The target is an NlpC/P60 domain-containing protein from Sphingomonadaceae, possibly one domain of it, and the starting design is a 63-residue helical minibinder.

Target: MVCTVAHLPLYDRPGPAGRQTSELLLGEHFAAIDIDGGWAWGYCSHDHYVGYIAMDGLDIGDDRTVRMPVAGHHADPAALARSLVGTPFVAGGRSSAGVDVGGLVQIALAPFGIAAPRDVDLQRNALGTAIDAGGAIGRNDLVFVAGHAGIMADSERLIHASGSAGAVIAEPLADVLARLGRDDLLVRRLGA

Starting design: YAEKAKEFRKKLEEVMDKPKPDKEAEDKILKEMKNEFSDDLEFVKRLFQEVYFESEERKRKRR

Co-folded model of the target and the binder:
Amino acid sequence: MVCTVAHLPLYDRPGPAGRQTSELLLGEHFAAIDIDGGWAWGYCSHDHYVGYIAMDGLDIGDDRTVRMPVAGHHADPAALARSLVGTPFVAGGRSSAGVDVGGLVQIALAPFGIAAPRDVDLQRNALGTAIDAGGAIGRNDLVFVAGHAGIMADSERLIHASGSAGAVIAEPLADVLARLGRDDLLVRRLGA
Amino acid sequence: YAEKAKEFRKKLEEVMDKPKPDKEAEDKILKEMKNEFSDDLEFVKRLFQEVYFESEERKRKRR
């Protein structure tokens, strides 16, 4: 099945009692495993994230290519993430209309051919290569700390979706670490 | 519960580690997991995505 609307929320339960955990974008595919009462349970093909989705935004048997920003429009993930500063924080969001922590990572990396898990802890384990403690941190590095994640704009500033700020912001990494602690800090370097 | 989870993880790995995707096999296994763990769908969600990305990383290393 394929999403026919700009964005279609995934929930942890069917109906309005559910909490949004992700979303499907126009042209993305959903594998429906069970359908009941106008709701499908299944997974998003692109990240294998499982959830409930309303049938009213899906079309049966129509395959459409997911439309992503052209990589040449933004030089690298940091440039794309920077362009998203000011995007509202939306729990379960992974679109230009709103993102959460993991959603920002997903949409910043996808145009550059890097598929990211939906969950931040899986991103921490799957993306890039860990750099040594004390190694220099630079542009495009992914920073993971205390269940949070972001993308370095340069050697000092982290671009991240901040629930407390209600939006994607760029701020000194040192300020983020002062709030969250440094004990769980992991830096992952994206490939060449 | 734990023994069944290990069986499903192995089944998923065998299907997902193949170079060519087998969507029908993946979907069938996920349906079976839903039926087996119907009172803990959060566990099913986590296992399915985790195995997928572990498999993608193993396949990436071979290239």

The binder's second helix lies against target strands bearing Ile33, Asp34, Trp41 and Tyr43. Its third helix crosses the target's Asp47 to Val50 and reaches the stretch from Ala115 to Leu122. All structures and binding outcomes here are computer predictions, not measurements. Each mutant is made from, and compared with, the best design so far, called the parent.

## Mutant 1

Problem: Binder Asp27 hydrogen-bonds to target Tyr43, Lys31 forms a salt bridge with target Asp34, and Phe48 rests on target Tyr43, His48 and Val50. What follows from Asp27 to Gln, Lys31 to Leu and Phe48 to Leu?

Solution: The combination is expected to reduce affinity. Leu48 keeps the same neighbours, but Gln27 and Leu31 touch only target Ile33. The lost polar links or the smaller side chain at 48 could be responsible.

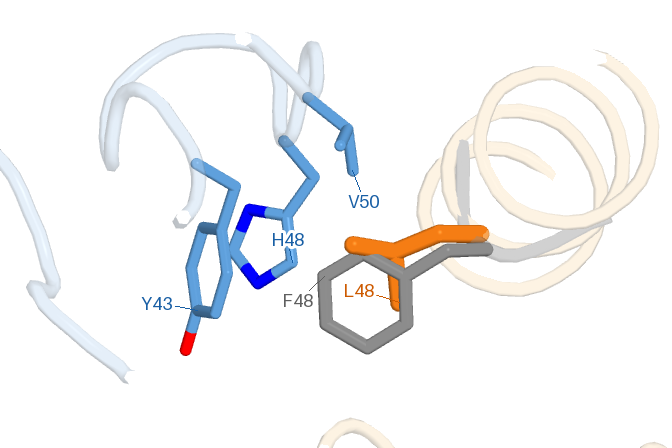
Phe48 to Leu beside target Tyr43, His48 and Val50, with the old side chain gray, the new one orange and target residues blue. In every panel, a dashed line is a polar contact in that particular model; some don't hold up in repeat predictions, and the text doesn't count them.

## Mutant 2

Problem: Binder Met16 grazes target His48, while Lys45 lies on target Tyr49 and Val50, near Phe48's patch. How do Met16 to Phe, Lys45 to Glu and Phe48 to Tyr fare?

Solution: Predicted affinity falls. Phe16 settles against target His48 and Tyr48 retains the old ring's partners, but Glu45 loses target Tyr49. A negative charge may be unwelcome near target Asp119, though this substitution is not tested alone.

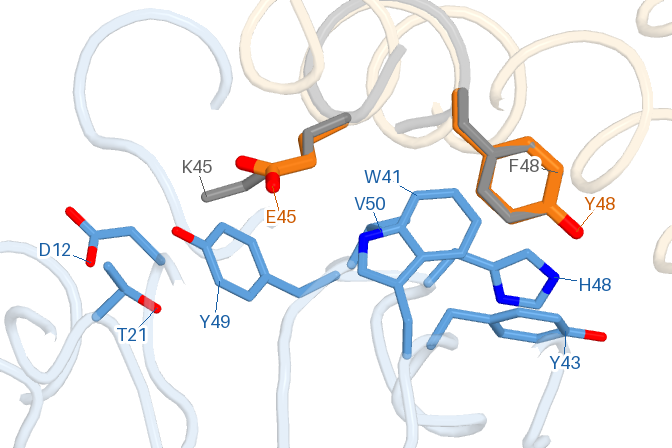
Phe48 to Tyr and Lys45 to Glu, with target Tyr43, His48, Tyr49 and Val50.

## Mutant 3

Problem: Binder Leu30 nestles among target Ile33, Trp41, Tyr43 and Val50. Asp27 bonds to target Tyr43, and Gln49 to the backbone of target Asp47. What do Asp27 to Val, Leu30 to Trp and Gln49 to Tyr do?

Solution: They are expected to reduce affinity sharply. No reliable bound arrangement emerges, so new contacts cannot be read. One possibility is that the large rings crowd the interface.

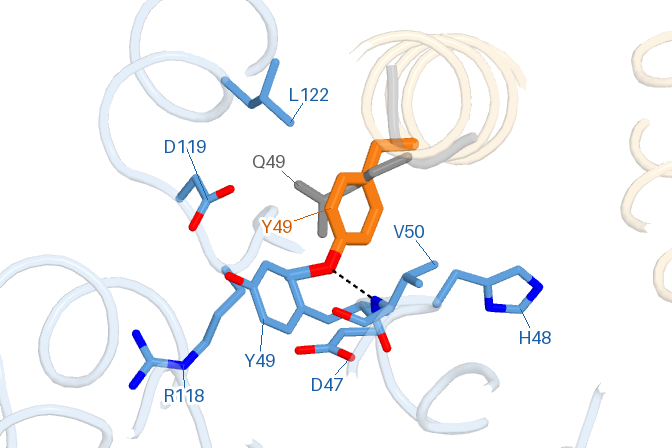
Gln49 to Tyr, with target Asp47, His48, Asp119 and Leu122.

## Mutant 4

Problem: Binder Asp27 touches target Ile33 and Tyr43, hydrogen-bonding to the latter. Does lengthening it, Asp27 to Glu, matter?

Solution: Affinity is expected to stay about the same, and the parent is kept. Glu27 leaves Tyr43 and lies against target Ala31 and Ile33, suggesting that the hydrogen bond is dispensable.

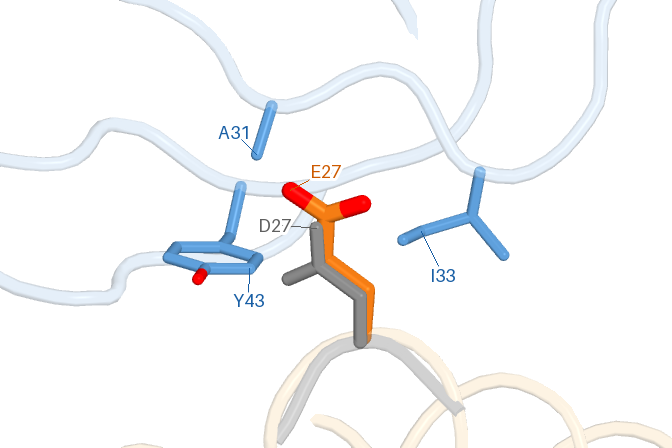
Asp27 to Glu near target Ala31, Ile33 and Tyr43.

## Mutant 5

Problem: In the second helix, binder Lys34 pairs with target Asp34 and leans on target Trp41. What is the effect of Lys34 to Pro?

Solution: A large drop in affinity is predicted. Pro34 hardly reaches Trp41, and target Asp34 loses its salt bridges to both binder lysines, 31 and 34. Proline has no charge and lacks the backbone NH a helix needs, so it probably disturbs neighbouring contacts as well as its own.

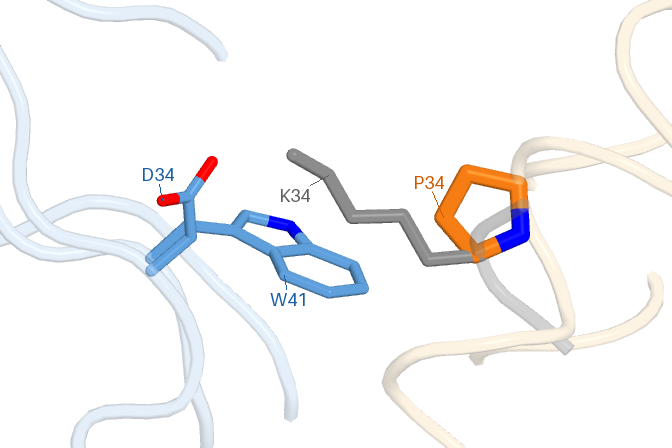
Lys34 to Pro beside target Asp34 and Trp41.

## Mutant 6

Problem: Binder Lys23 brushes target Ala31 and Tyr43, Leu30 fills its hydrophobic niche, and Lys45 covers target Tyr49 and Val50. What comes of Lys23 to Leu, Leu30 to Tyr and Lys45 to Tyr?

Solution: This mutant is expected to reduce affinity greatly, and the model cannot place it with confidence. Like mutant 3, it puts an aromatic ring at position 30, hinting at limited room there, although both carry other substitutions.

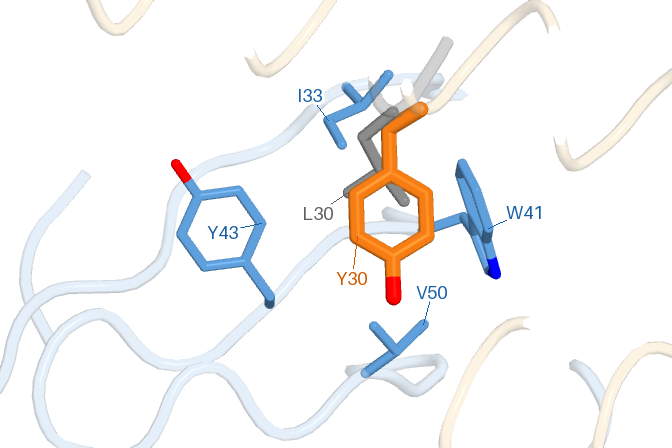
Leu30 to Tyr among target Ile33, Trp41, Tyr43 and Val50.

## Mutant 7

Problem: Binder Gln49 bonds to the backbone of target Asp47 and touches target His48, Pro117 and Leu122. How does Gln49 to Leu compare?

Solution: Little change in affinity is expected, so the parent stays. Leu49 gives up the hydrogen bond and sits against target His48, Tyr49 and Leu122. Nonpolar packing may make up for the missing bond.

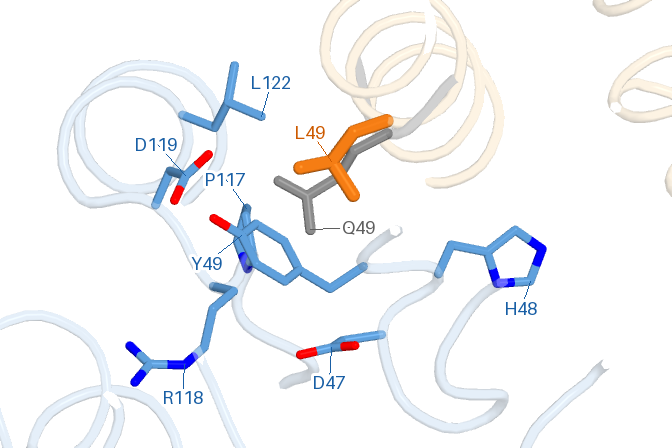
Gln49 to Leu, with target Asp47, His48, Tyr49 and Leu122.

## Mutant 8

Problem: Binder Lys34 and Val44 both touch target Trp41, and Phe53 lies on target Asp47, Ala115, Ala116 and Pro117. What happens with Lys34 to Ile, Val44 to Ala and Phe53 to Met?

Solution: Together they are expected to reduce affinity. Met53 keeps the ring's partners and Ile34 still meets Trp41, but Ala44 falls short of it, and both salt bridges to target Asp34 vanish. Any of these changes could contribute.

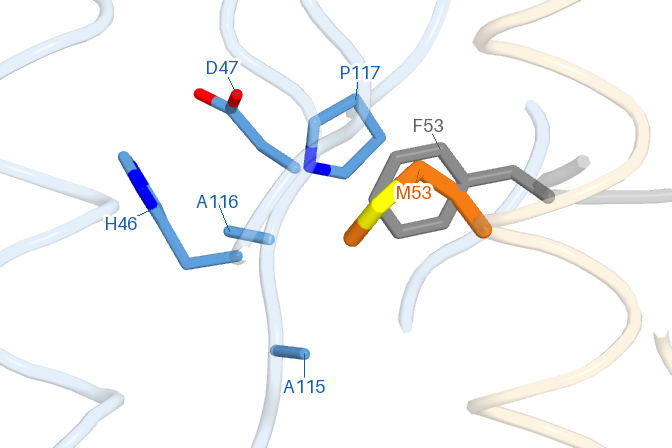
Phe53 to Met against target Asp47, Ala115, Ala116 and Pro117.

## Mutant 9

Problem: Binder Phe53, on the third helix, spans the target loops holding Asp47 and Ala115 to Pro117. What does Phe53 to Trp do alone?

Solution: It is expected to enhance affinity, and this mutant becomes the parent. Trp53 keeps those contacts, reaches target Ala126 and hydrogen-bonds to the backbone of target Asp47, while binder Gln49 loses its own bond there. The indole probably suits this spot by offering both a broader face and an NH donor.

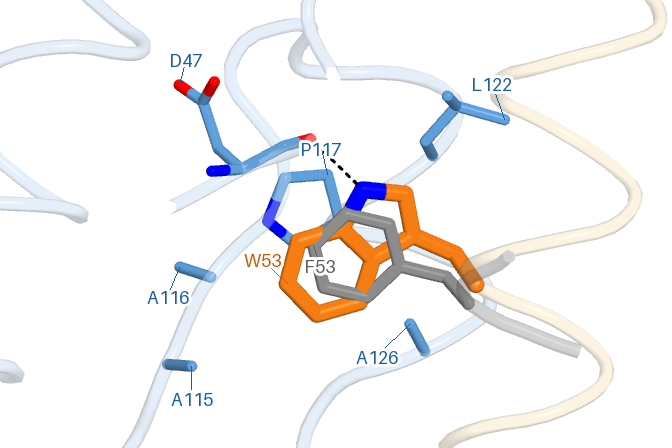
Phe53 to Trp, with target Asp47, Ala115, Ala116, Pro117 and Ala126.

## Mutant 10

Problem: Binder Tyr1 has no lasting target contact. Lys45 now hydrogen-bonds to target Tyr49 and touches Val50, and Glu50 only skims target Leu122. What follows from Tyr1 to Ser, Lys45 to Arg and Glu50 to Lys?

Solution: The set is expected to enhance affinity, and all three substitutions join the parent. Arg45 keeps lysine's contacts and adds a salt bridge to target Asp119, Lys50 rests on Leu122, and Ser1 stays clear. Extra positive charge near target Asp119 and Asp121 is a plausible cause, but no single substitution can be credited.

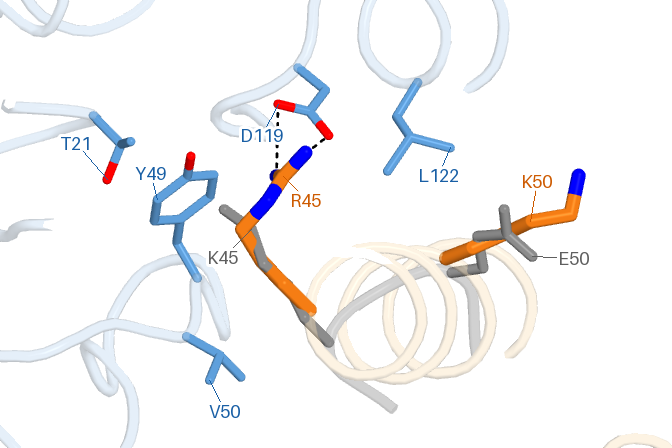
Lys45 to Arg and Glu50 to Lys, with target Tyr49, Val50, Asp119 and Leu122.

## Mutant 11

Problem: Binder Lys20 and Pro21, in a loop, and Phe43, in the third helix, make no steady contact with the target. Do Lys20 to Ile, Pro21 to Ile and Phe43 to Leu alter binding?

Solution: Predicted affinity holds roughly level, and none is adopted. The new side chains also stay off the target, which likely explains the result.

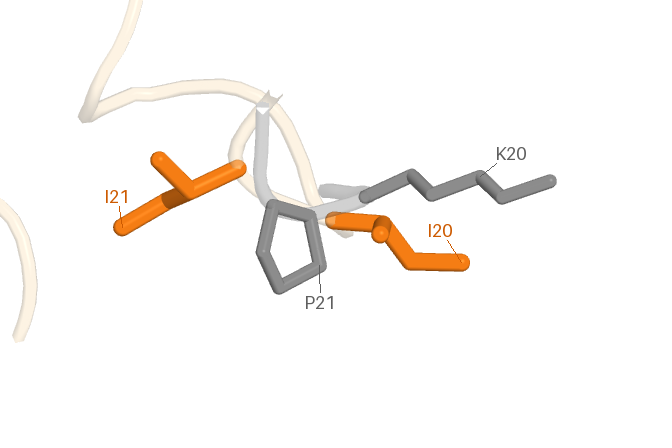
Lys20 to Ile and Pro21 to Ile, with no target residue close enough to draw.

## Mutant 12

Problem: Binder Arg62 sits in the tail, without a stable target partner. What about Arg62 to Ala?

Solution: The parent remains, as affinity is expected to be essentially unchanged. Ala62 finds no partner either, so this charge appears to matter little.

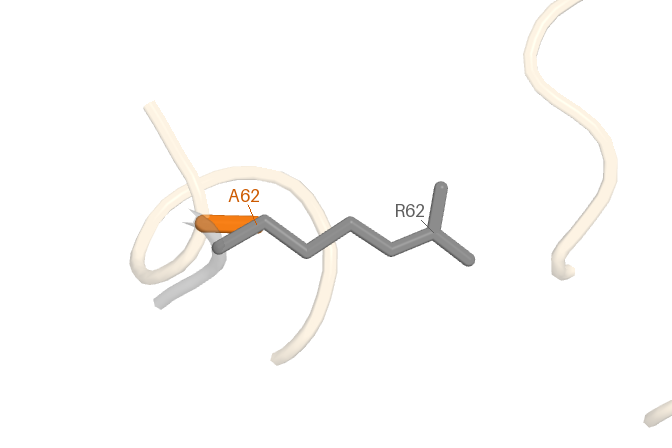
Arg62 to Ala, with no target residue in drawing range.

## Mutant 13

Problem: Binder Lys34 pairs with target Asp34 and Arg45 with target Asp119. Gln49 now hydrogen-bonds to Asp119 and the target's Arg118 backbone. How do Lys34 to His, Arg45 to Trp and Gln49 to Val fare?

Solution: They are expected to reduce affinity substantially. Trp45 spreads over target Asp12, Trp41, Val50, Gly51 and Tyr52, but all those polar links disappear, and binder Leu30, Leu41 and Val44 lose contacts. The added bulk apparently cannot replace the charge pairing.

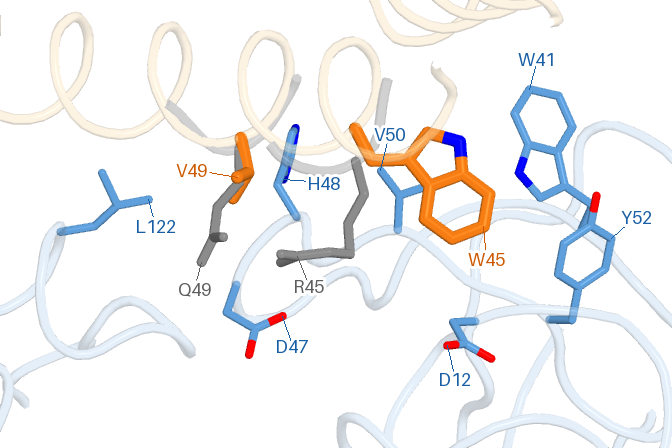
Arg45 to Trp and Gln49 to Val, with target Trp41, His48, Val50, Tyr52 and Leu122.

## Mutant 14

Problem: Binder Glu26 hydrogen-bonds to target His48, Arg45 holds target Tyr49 and Asp119, and Phe48 covers target Tyr43, His48 and Val50. What results from Glu26 to Leu, Arg45 to Leu and Phe48 to Lys?

Solution: Expected affinity falls steeply. Leu26 touches target Tyr43, Leu45 retains only target Val50, and Lys48 hydrogen-bonds to target His48. Losing the salt bridge and placing a charge on a largely hydrophobic patch may both be costly.

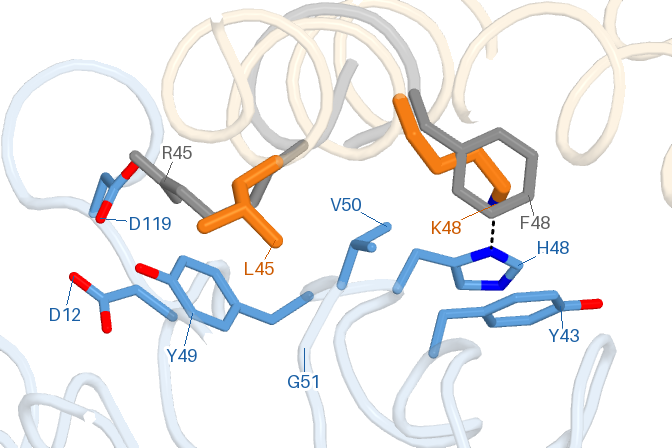
Phe48 to Lys and Arg45 to Leu, with target Tyr43, His48, Val50 and Asp119.

## Mutant 15

Problem: Binder Asp27 still touches target Ile33 and bonds to Tyr43. How does Asp27 to Glu behave in the current parent?

Solution: No appreciable shift in affinity is predicted, and Asp27 stays. Glu27 touches only Ile33, again implying that the Tyr43 bond contributes little.

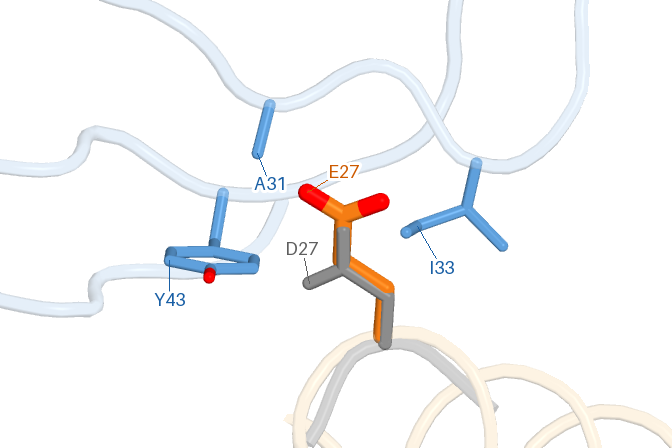
Asp27 to Glu beside target Ala31, Ile33 and Tyr43.

## Mutant 16

Problem: Binder Glu57, late in the third helix, just grazes target Ala126. What does Glu57 to Val bring?

Solution: Affinity is expected to remain similar, leaving the parent in place. Val57 does settle on Ala126, but such a small peripheral contact probably adds little.

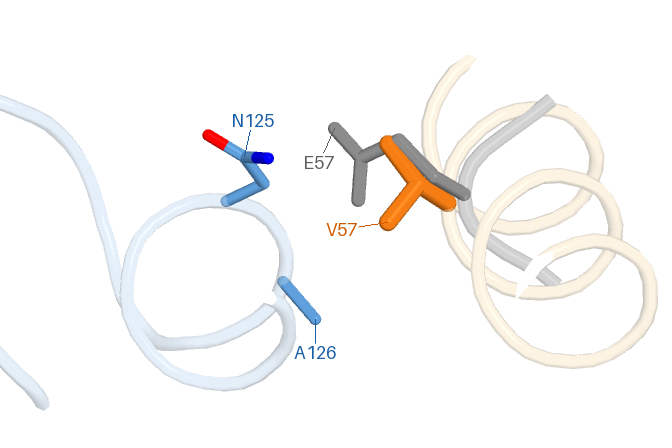
Glu57 to Val near target Asn125 and Ala126.

## What the target wants

The best design is mutant 10, carrying Tyr1 to Ser, Lys45 to Arg, Glu50 to Lys and Phe53 to Trp. Its interface is confidently modelled, and it is expected to bind far more strongly than the starting design.

Final design: SAEKAKEFRKKLEEVMDKPKPDKEAEDKILKEMKNEFSDDLEFVRRLFQKVYWESEERKRKRR

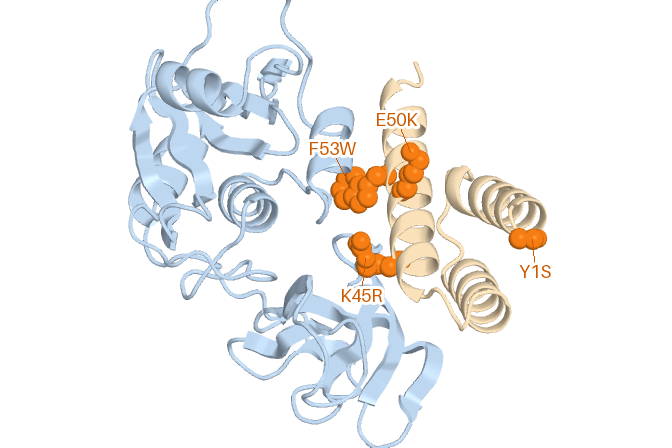
The final complex, with the target pale blue, the binder pale orange and side chains that differ from the start as orange spheres.

The predictions favor a hydrophobic centre bordered by positive charges. Binder Leu30, Val44 and Phe48 cover the surface around target Trp41, Tyr43 and Val50. Tryptophan at binder position 53, the only substitution shown to help alone, lies on target Ala115 to Pro117 and bonds to the Asp47 backbone. Binder Lys31 and Lys34 match target Asp34, while Arg45 and Arg46 meet the acidic patch of target Asp119 and Asp121, with Lys50 nearby.

Binder position 27 accepts Asp or Glu, position 49 tolerated Leu in the starting design, and the tested loop and tail positions seem permissive. The predictions argue against proline at 34 and, with less certainty because substitutions came together, against aromatic rings at 30, replacing Phe48, or removing positive charge from 31, 34 or 45.